# Fitting a minibinder to an XRE-family regulator

The chemical problem at this site is one of mixed surfaces. The target's helices present leucines, alanines, a valine and aromatic rings, while the loops beside them offer polar backbone groups. A binder has to shield the greasy parts from water without leaving the polar parts buried and unpartnered.

Our target is an XRE-family transcriptional regulator from Hyphomicrobiales, or possibly one domain of it: MGVMDRRRSPIPYEAGKALQELGSNLKTARLRRNMTLEEVAGRIGVHRTTLAQAERGDPAVMAGTYVAALWVYGLTKELADLAAPERDAEGQALESASSRHRARSSLGGMSNDF

We start from a 73-residue helical minibinder: SDDLDRDGARLIRLKNNPDDPEEGMRAFRRLERKVRALGPTPRSRRIARALEILAELFMWQNADFFARKAAAS

The predicted pose of the binder on its target:
Amino acid sequence: MGVMDRRRSPIPYEAGKALQELGSNLKTARLRRNMTLEEVAGRIGVHRTTLAQAERGDPAVMAGTYVAALWVYGLTKELADLAAPERDAEGQALESASSRHRARSSLGGMSNDF
Amino acid sequence: SDDLDRDGARLIRLKNNPDDPEEGMRAFRRLERKVRALGPTPRSRRIARALEILAELFMWQNADFFARKAAAS
Repeated sequence: MGVMDRRRSPIPYEAGKALQELGSNLKTARLRRNMTLEEVAGRIGVHRTTLAQAERGDPAVMAGTYVAALWVYGLTKELADLAAPERDAEGQALESASSRHRARSSLGGMSNDF
Repeated sequence: SDDLDRDGARLIRLKNNPDDPEEGMRAFRRLERKVRALGPTPRSRRIARALEILAELFMWQNADFFARKAAAS
């Protein structure tokens, strides 16, 4: 019992803040696709409460869970397009949201448009 | 496309029983580079940024492993 549990060191502030923003963006991506926590968590292989914790940016949730959520939302379309024509032609056409005209200047850095 | 799937699947499997956290870090960096190489689109940049954040989380979650590895070398 001489050495304290090293896993108790707090996550660096900027990393924790960025993770919270990522989690919020993952939640928004799920809601925009009209998916429930149970549906996405089932695809990932985790309990719905684990996914809810990830959506709050909980650093105790293993990084692989976050990657799996990205895979469901952010990479599925691009992977399908890579098996066919060049990705910039097909992926952009489908992801431009069917009638959007506004200039989409994300605030640089992270956005919920996965 | 199959390369992206392999790197992503490797990282997802590491969530429960990582065989080698150093390999996990290499997989994060490879995946980030491959996503950026899909084309300089806003979406690919956002995904790559998310992977950068997650690589930092992964390093923090495995800090004891990396500290012991450095001391043993």

Every structure and binding change here is a computer's prediction, not a laboratory observation. Each mutant carries a pair of mutations in the binder and is compared with the reference, our best design so far.

## 1. Positions 1 and 53

We begin with S to E at position 1 and I to V at position 53. The binder's S1 rests against target L82, and I53, on its third helix, meets target A18 and L19.

The predicted verdict is destabilizing for binding. E1 finds no lasting partner, while V53 keeps the same neighbors with one carbon fewer. The lost contact or thinner packing could be responsible.

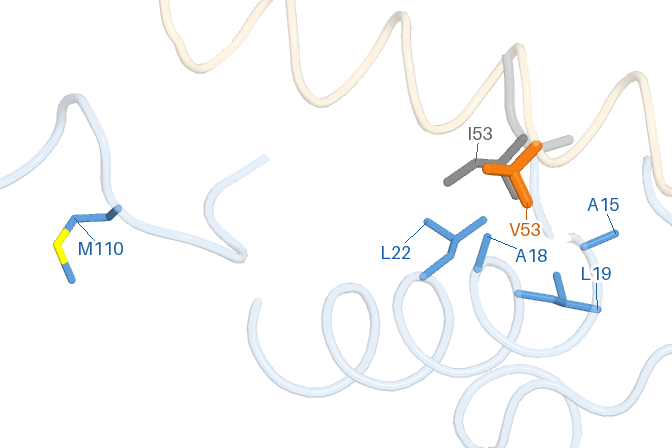
I to V at position 53 near target A18, L19 and L22, with the old side chain gray, the new one orange and the target blue. Each close-up shows one of several predicted models, with close polar atoms joined by dashes; the text follows the consensus of the predictions, so the two can differ.

## 2. Positions 58 and 61

Next come F to Y at position 58 and Q to M at position 61. Binder F58 touches target A63. Binder Q61 lies against target M62 and hydrogen-bonds to the backbone of P59, V61 and A63.

With these mutations, the complex is expected to be far less stable. No reliable binding geometry emerges. Methionine cannot reproduce the amide's hydrogen bonds, a plausible cause, though the added tyrosine hydroxyl may also matter.

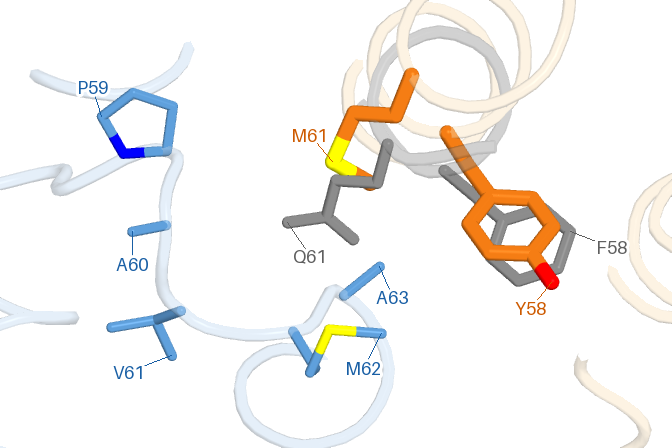
Q to M at position 61 and F to Y at position 58, laid onto the earlier pose beside target P59 through A63.

## 3. Positions 38 and 61

Now take L to F at position 38, where leucine contacts target L82, and Q to T at position 61, where glutamine bonds to the target's loop backbone.

This mutant looks like a much worse binder than the reference in the prediction, again without a trustworthy pose. Threonine is polar but short. Together with the methionine result, this suggests position 61 needs both reach and hydrogen bonding, although neither substitution comes alone.

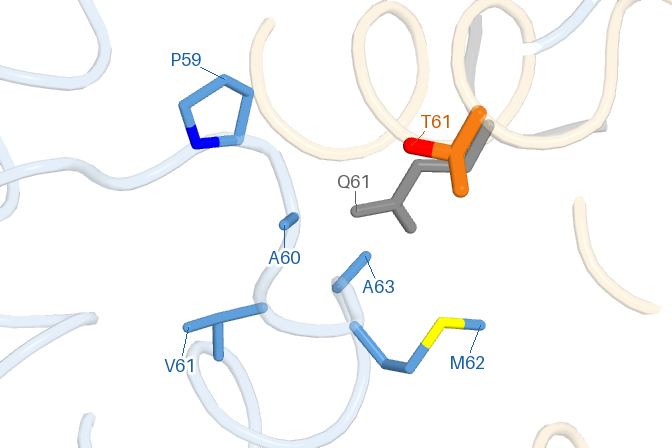
Q to T at position 61, laid onto the earlier pose beside target P59 through A63.

## 4. Positions 11 and 57

Here we have L to I at position 11 and L to A at position 57. Binder L11 touches target V67, and L57 nestles among target L19, P59, A63 and Y66.

The computed verdict is strongly destabilizing, and the binder cannot be placed with confidence. Alanine probably leaves that nonpolar pocket underfilled, though isoleucine's different branching could contribute.

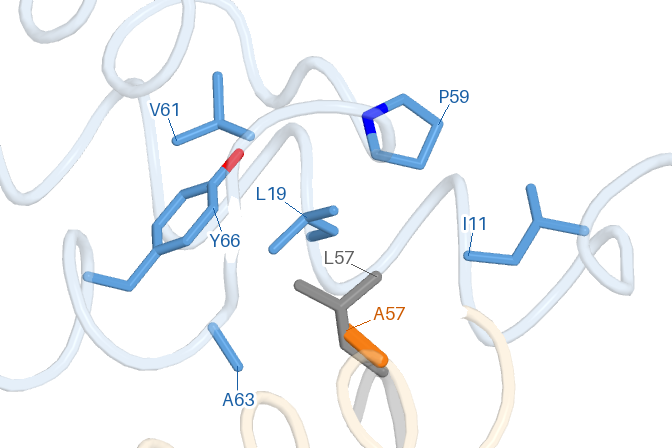
L to A at position 57, laid onto the earlier pose among target L19, P59, A63 and Y66.

## 5. Positions 35 and 64

Consider V to I at position 35 and D to Q at position 64. Binder V35 has no regular contact with the target, and D64 lies against target R6.

Assuming the binder acquires both, the complex is predicted to be more stable, so this mutant becomes the reference. Q64 hydrogen-bonds to the backbone of target S9, while I35 stays off the interface. The new bond may help, or isoleucine may improve the binder's internal packing.

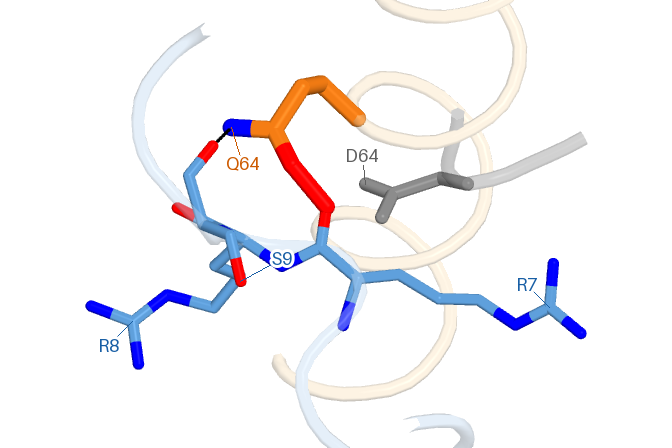
D to Q at position 64 near target R7, R8 and S9, with the old binder laid onto the new pose.

## 6. Positions 8 and 64

We try G to L at position 8 and Q to D at position 64. Binder G8 only grazes target V67 and W71, and Q64 has its bond to target S9.

The modelled mutant looks like a worse binder than the reference. L8 reaches target W71 and L75, but D64 has no stable partner, and binder D5 loses a hydrogen bond to W71. Perhaps the added bulk disturbs the fit around that ring.

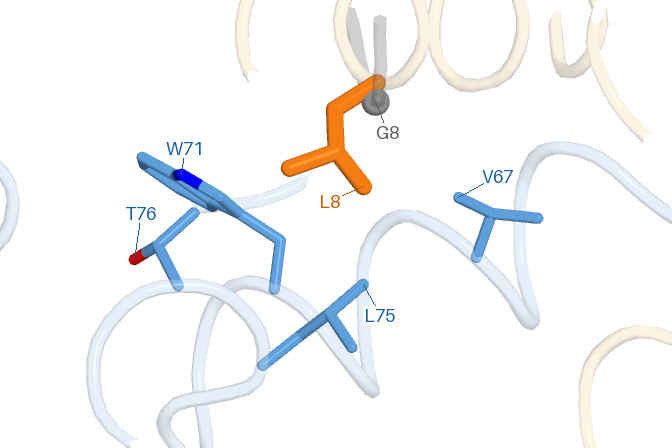
G to L at position 8 near target V67, W71 and L75, with the old binder laid onto the new pose.

## 7. Positions 15 and 64

This time K to F at position 15 accompanies Q to D at position 64. In the reference, binder K15 makes no consistent target contact, while Q64 bonds to target S9.

The prediction is stabilizing for binding, and we carry both mutations forward in a new reference. The binder repositions: F15 covers target A63 and V67, and binder N16 gains hydrogen bonds to the backbone of target G64 and T65. D64 again lacks a steady partner, so burial of the new ring is the likelier benefit. Q64's bond appears dispensable.

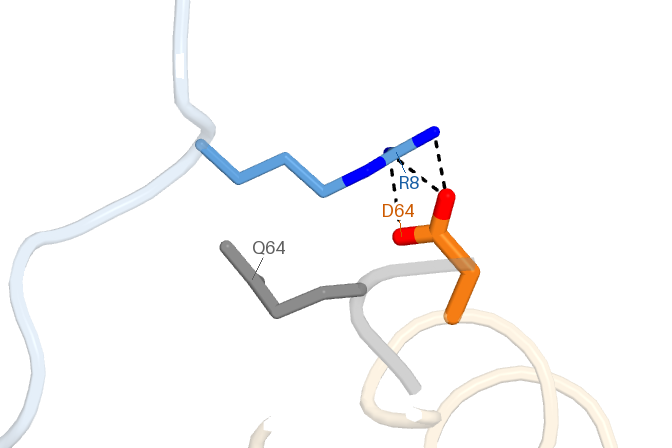
Q to D at position 64 near target R8, with the old binder laid onto the new pose.

## 8. Positions 38 and 46

Our next pair is L to Q at position 38 and R to K at position 46. Binder L38 now touches target A83, and R46 just brushes target D113.

Given these mutations, the complex should be about as stable as before, by prediction, so we keep the reference. Q38 loses the contact, while K46 meets target N112 and bonds to the backbone of G109 and M110. Either the effects cancel or both positions matter little.

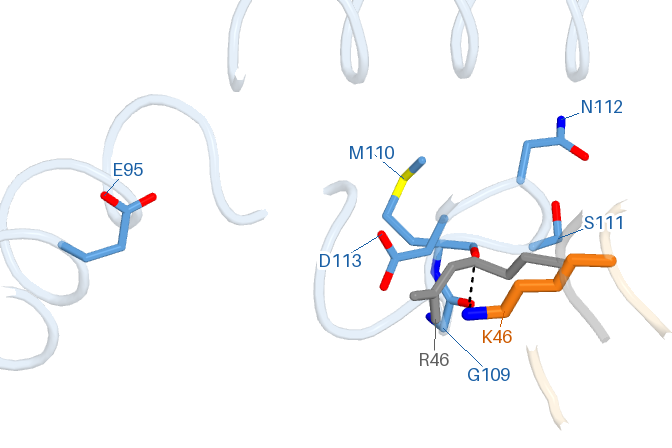
R to K at position 46 near target G109, M110, N112 and D113.

## 9. Positions 16 and 47

Take N to Y at position 16 and I to L at position 47. Binder N16 bonds to the backbone of target G64 and T65, and I47 leans on target L79.

This looks like a far worse binder in the computation. The pose moves, with Y16 against target M62 and L47 against target L75 and F114. Position 16's hydrogen bonds disappear, as does D5's bond to target W71. Either mutation could be driving the rearrangement.

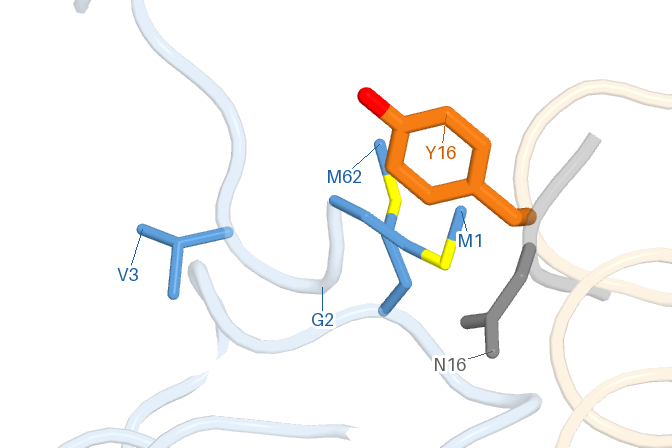
N to Y at position 16 near target M1, V3 and M62, with the old binder laid onto the new pose.

## 10. Positions 8 and 31

Now we make G to P at position 8 and L to M at position 31. Binder G8 skims target V67 and W71, and L31 sits against W71.

The change is computed to be destabilizing. In a shifted pose, P8 touches target W71, M31 moves to target L79 and L82, and D5's bond is lost. Proline can distort a helix, but like leucine it also adds bulk beside W71, which may explain both results.

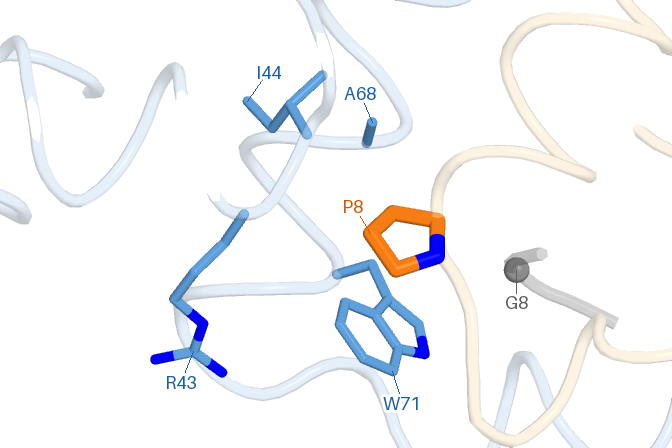
G to P at position 8 near target I44, A68 and W71, with the old binder laid onto the new pose.

## 11. Positions 12 and 57

Here the mutations are I to L at position 12 and L to Q at position 57. Binder I12 contacts target V67 and A68, while L57 fills the pocket by target L19 and Y66.

If the binder takes both, the predicted complex is much less stable. The binder shifts, and L12 retains only A68. Q57 stays in the pocket and even bonds to the backbone of target P59 and V61. As with alanine, the likely lesson is that this pocket prefers a sizeable hydrocarbon.

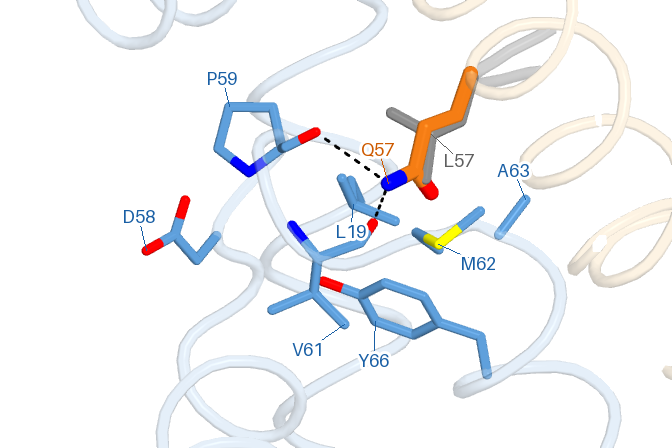
L to Q at position 57 among target L19, P59, V61, A63 and Y66.

## 12. Positions 4 and 53

We turn to L to F at position 4 and I to F at position 53. Binder L4 lightly touches target W71 and T76, and I53 lies across target A18, L19 and L22.

The mutant looks like a weaker binder than the reference, as modelled. Yet F4 gains target L79, and F53 adds target A15 and M110, while binder E56 loses A15. The ring may crowd its neighbor, but the contacts give no clear explanation.

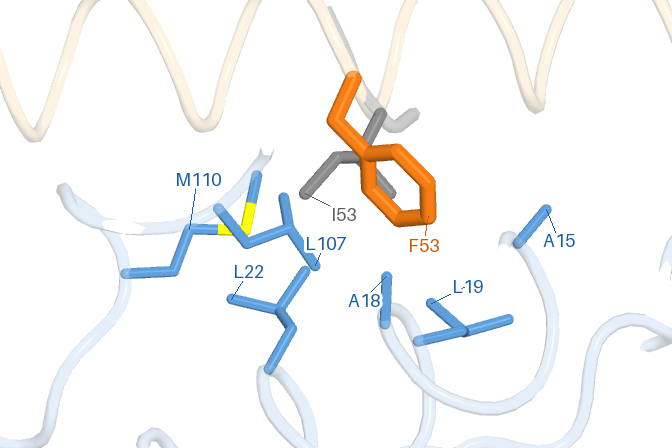
I to F at position 53 among target A15, A18, L19, L22 and M110.

## 13. Positions 16 and 46

Next are N to F at position 16 and R to L at position 46. Binder N16 has its bonds to target G64 and T65, and R46 scarcely reaches target D113.

The predicted verdict is neutral, and the reference stands. F16 spreads over target I44, V46, G64 and T65, while L46 holds no lasting contact. Nonpolar packing may repay the lost hydrogen bonds, so their loss alone is unlikely to explain the tyrosine mutant.

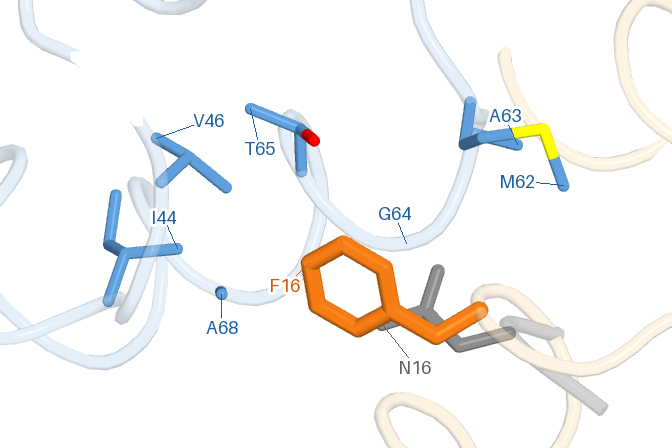
N to F at position 16 near target I44, V46, G64 and T65.

## 14. Positions 18 and 54

Consider P to L at position 18 and L to G at position 54. Binder P18, in a loop, grazes target M62, while L54 presses against target L22, Y66 and V67.

With this pair, we expect a far less stable complex. L18 has no steady partner, G54 only skims target A63, and the binder slides, pulling its L11 and I12 off target V67. Glycine probably both leaves a cavity and loosens the helix.

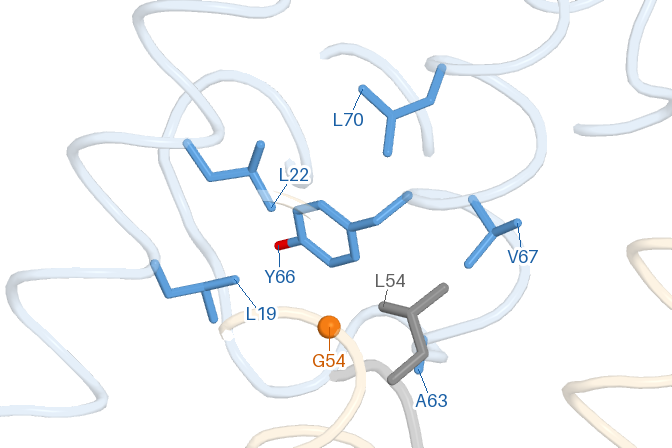
L to G at position 54 near target L22, A63, Y66 and V67.

## 15. Positions 43 and 64

Now come R to E at position 43 and D to P at position 64. Binder R43 touches target L82 and bonds to the backbone of D113, while D64 has no regular partner.

In the prediction, this mutant looks neither better nor worse, so the reference stays. E43 merely brushes target L107, and P64 remains unengaged. Tolerance of a charge reversal and a proline suggests that these positions contribute little.

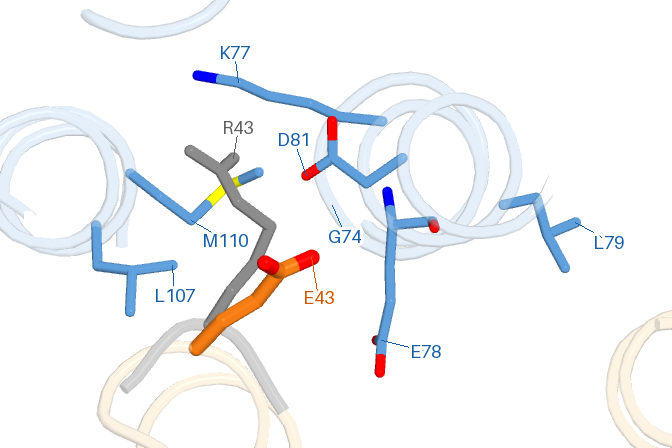
R to E at position 43 near target E78, D81 and L107.

## 16. Positions 16 and 53

We combine N to Y at position 16 with I to Y at position 53. Binder N16 bonds to target G64 and T65, and I53 covers target A18, L19 and L22.

The computed effect is strongly destabilizing. Y16 reaches target I44 and V46, but Y53 keeps only A18. Tyrosine's hydroxyl may be awkward to accommodate at either site, since both fare better in mutants carrying phenylalanine, though the partner mutations differ.

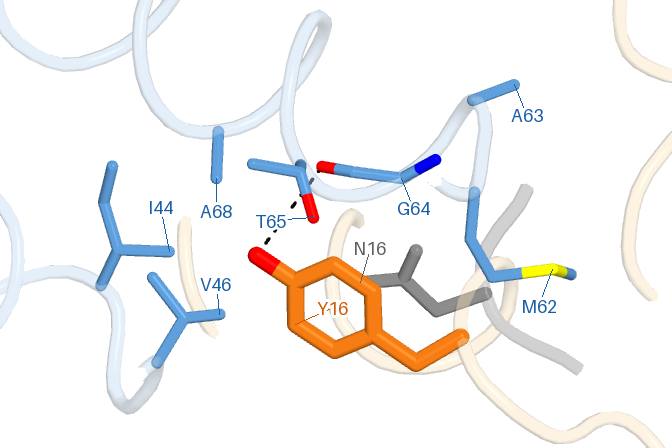
N to Y at position 16 near target I44, V46, G64 and T65.

## 17. Positions 54 and 58

Here we make L to F at position 54 and F to V at position 58. Binder L54 meets target L22, Y66 and V67, and F58 meets target A63.

Assuming both mutations, the complex is predicted to be much less stable. F54 adds target L70, V58 almost loses A63, and the pose shifts, breaking D5's bond to target W71. Given the glycine result too, position 54 seems sized for leucine, though shrinking position 58 may share the blame.

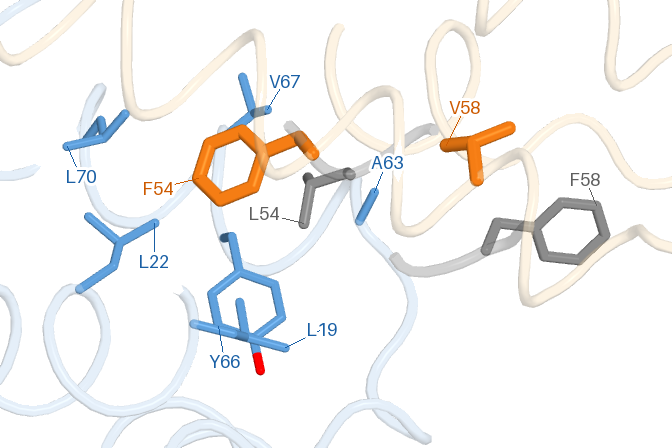
L to F at position 54 and F to V at position 58 near target L22, A63, Y66, V67 and L70.

## 18. Positions 5 and 50

Take D to L at position 5 and A to L at position 50. Binder D5 hydrogen-bonds to target W71, and A50 touches target L22.

This looks like a poorer binder by prediction. L5 lies against target W71 and T76, L50 trades L22 for target L70, and binder L31 loses W71. Leucine cannot accept a hydrogen bond from the indole, and it may also be too large for position 50.

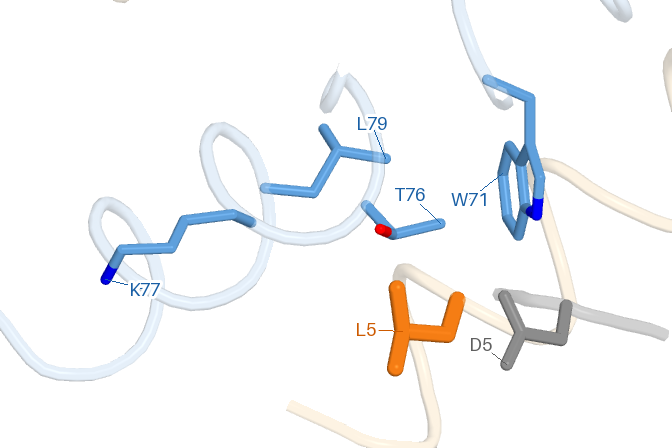
D to L at position 5 near target W71, T76 and L79.

## 19. Positions 4 and 12

We make L to R at position 4 and I to F at position 12. Binder L4 brushes target W71 and T76, while I12 rests on target V67 and A68.

The predicted verdict is strongly destabilizing. R4 hardly engages, F12 swaps V67 for target I44, and the displaced binder loses D5's bond. Leucine at position 12 also lost V67, suggesting that isoleucine's shape suits this spot.

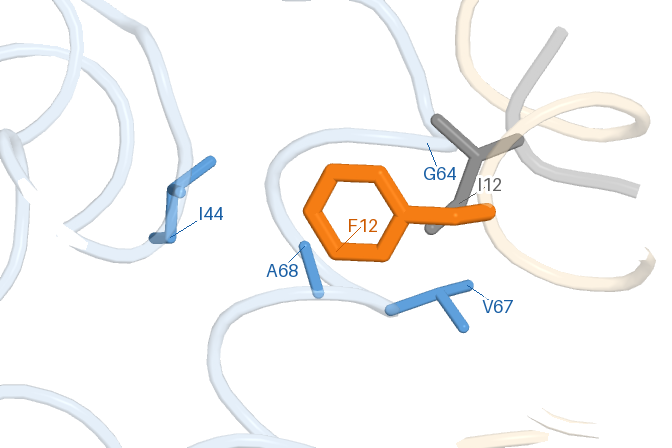
I to F at position 12 near target I44, G64, V67 and A68.

## What this target wants

Our best design is mutant 7: SDDLDRDGARLIRLFNNPDDPEEGMRAFRRLERKIRALGPTPRSRRIARALEILAELFMWQNADFFARKAAAS

It differs from the start by K to F at position 15 and V to I at position 35, and is predicted to bind far better, with a confidently modelled interface.

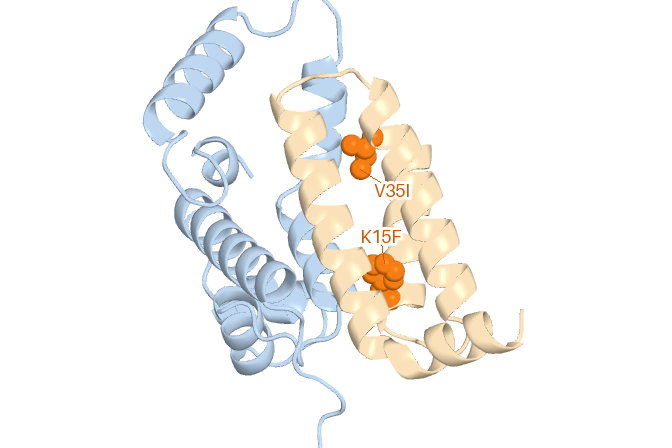
The final complex, with the target pale blue, the binder pale orange and the side chains that differ from the start as orange spheres.

Because the mutations come in pairs, lessons about single positions remain inferences. The predictions favor a closely fitted hydrophobic core: binder I53, L54 and L57 against target L19, L22 and Y66, with L11, I12, F15 and F58 covering target A63, V67 and A68. They favor polar groups at particular spots, with binder Q61 reaching the target's loop backbone and D5 accepting a bond from target W71. Binder position 16 accommodates asparagine or phenylalanine, while positions 43, 46 and 64 appear forgiving.

The predictions argue against shrinking the core, adding polarity to it or forcing larger rings into it. They also disfavor tyrosine at binder position 16 and bulk at position 8, beside target W71. On this surface, extra contacts seem to pay only when the surrounding fit survives.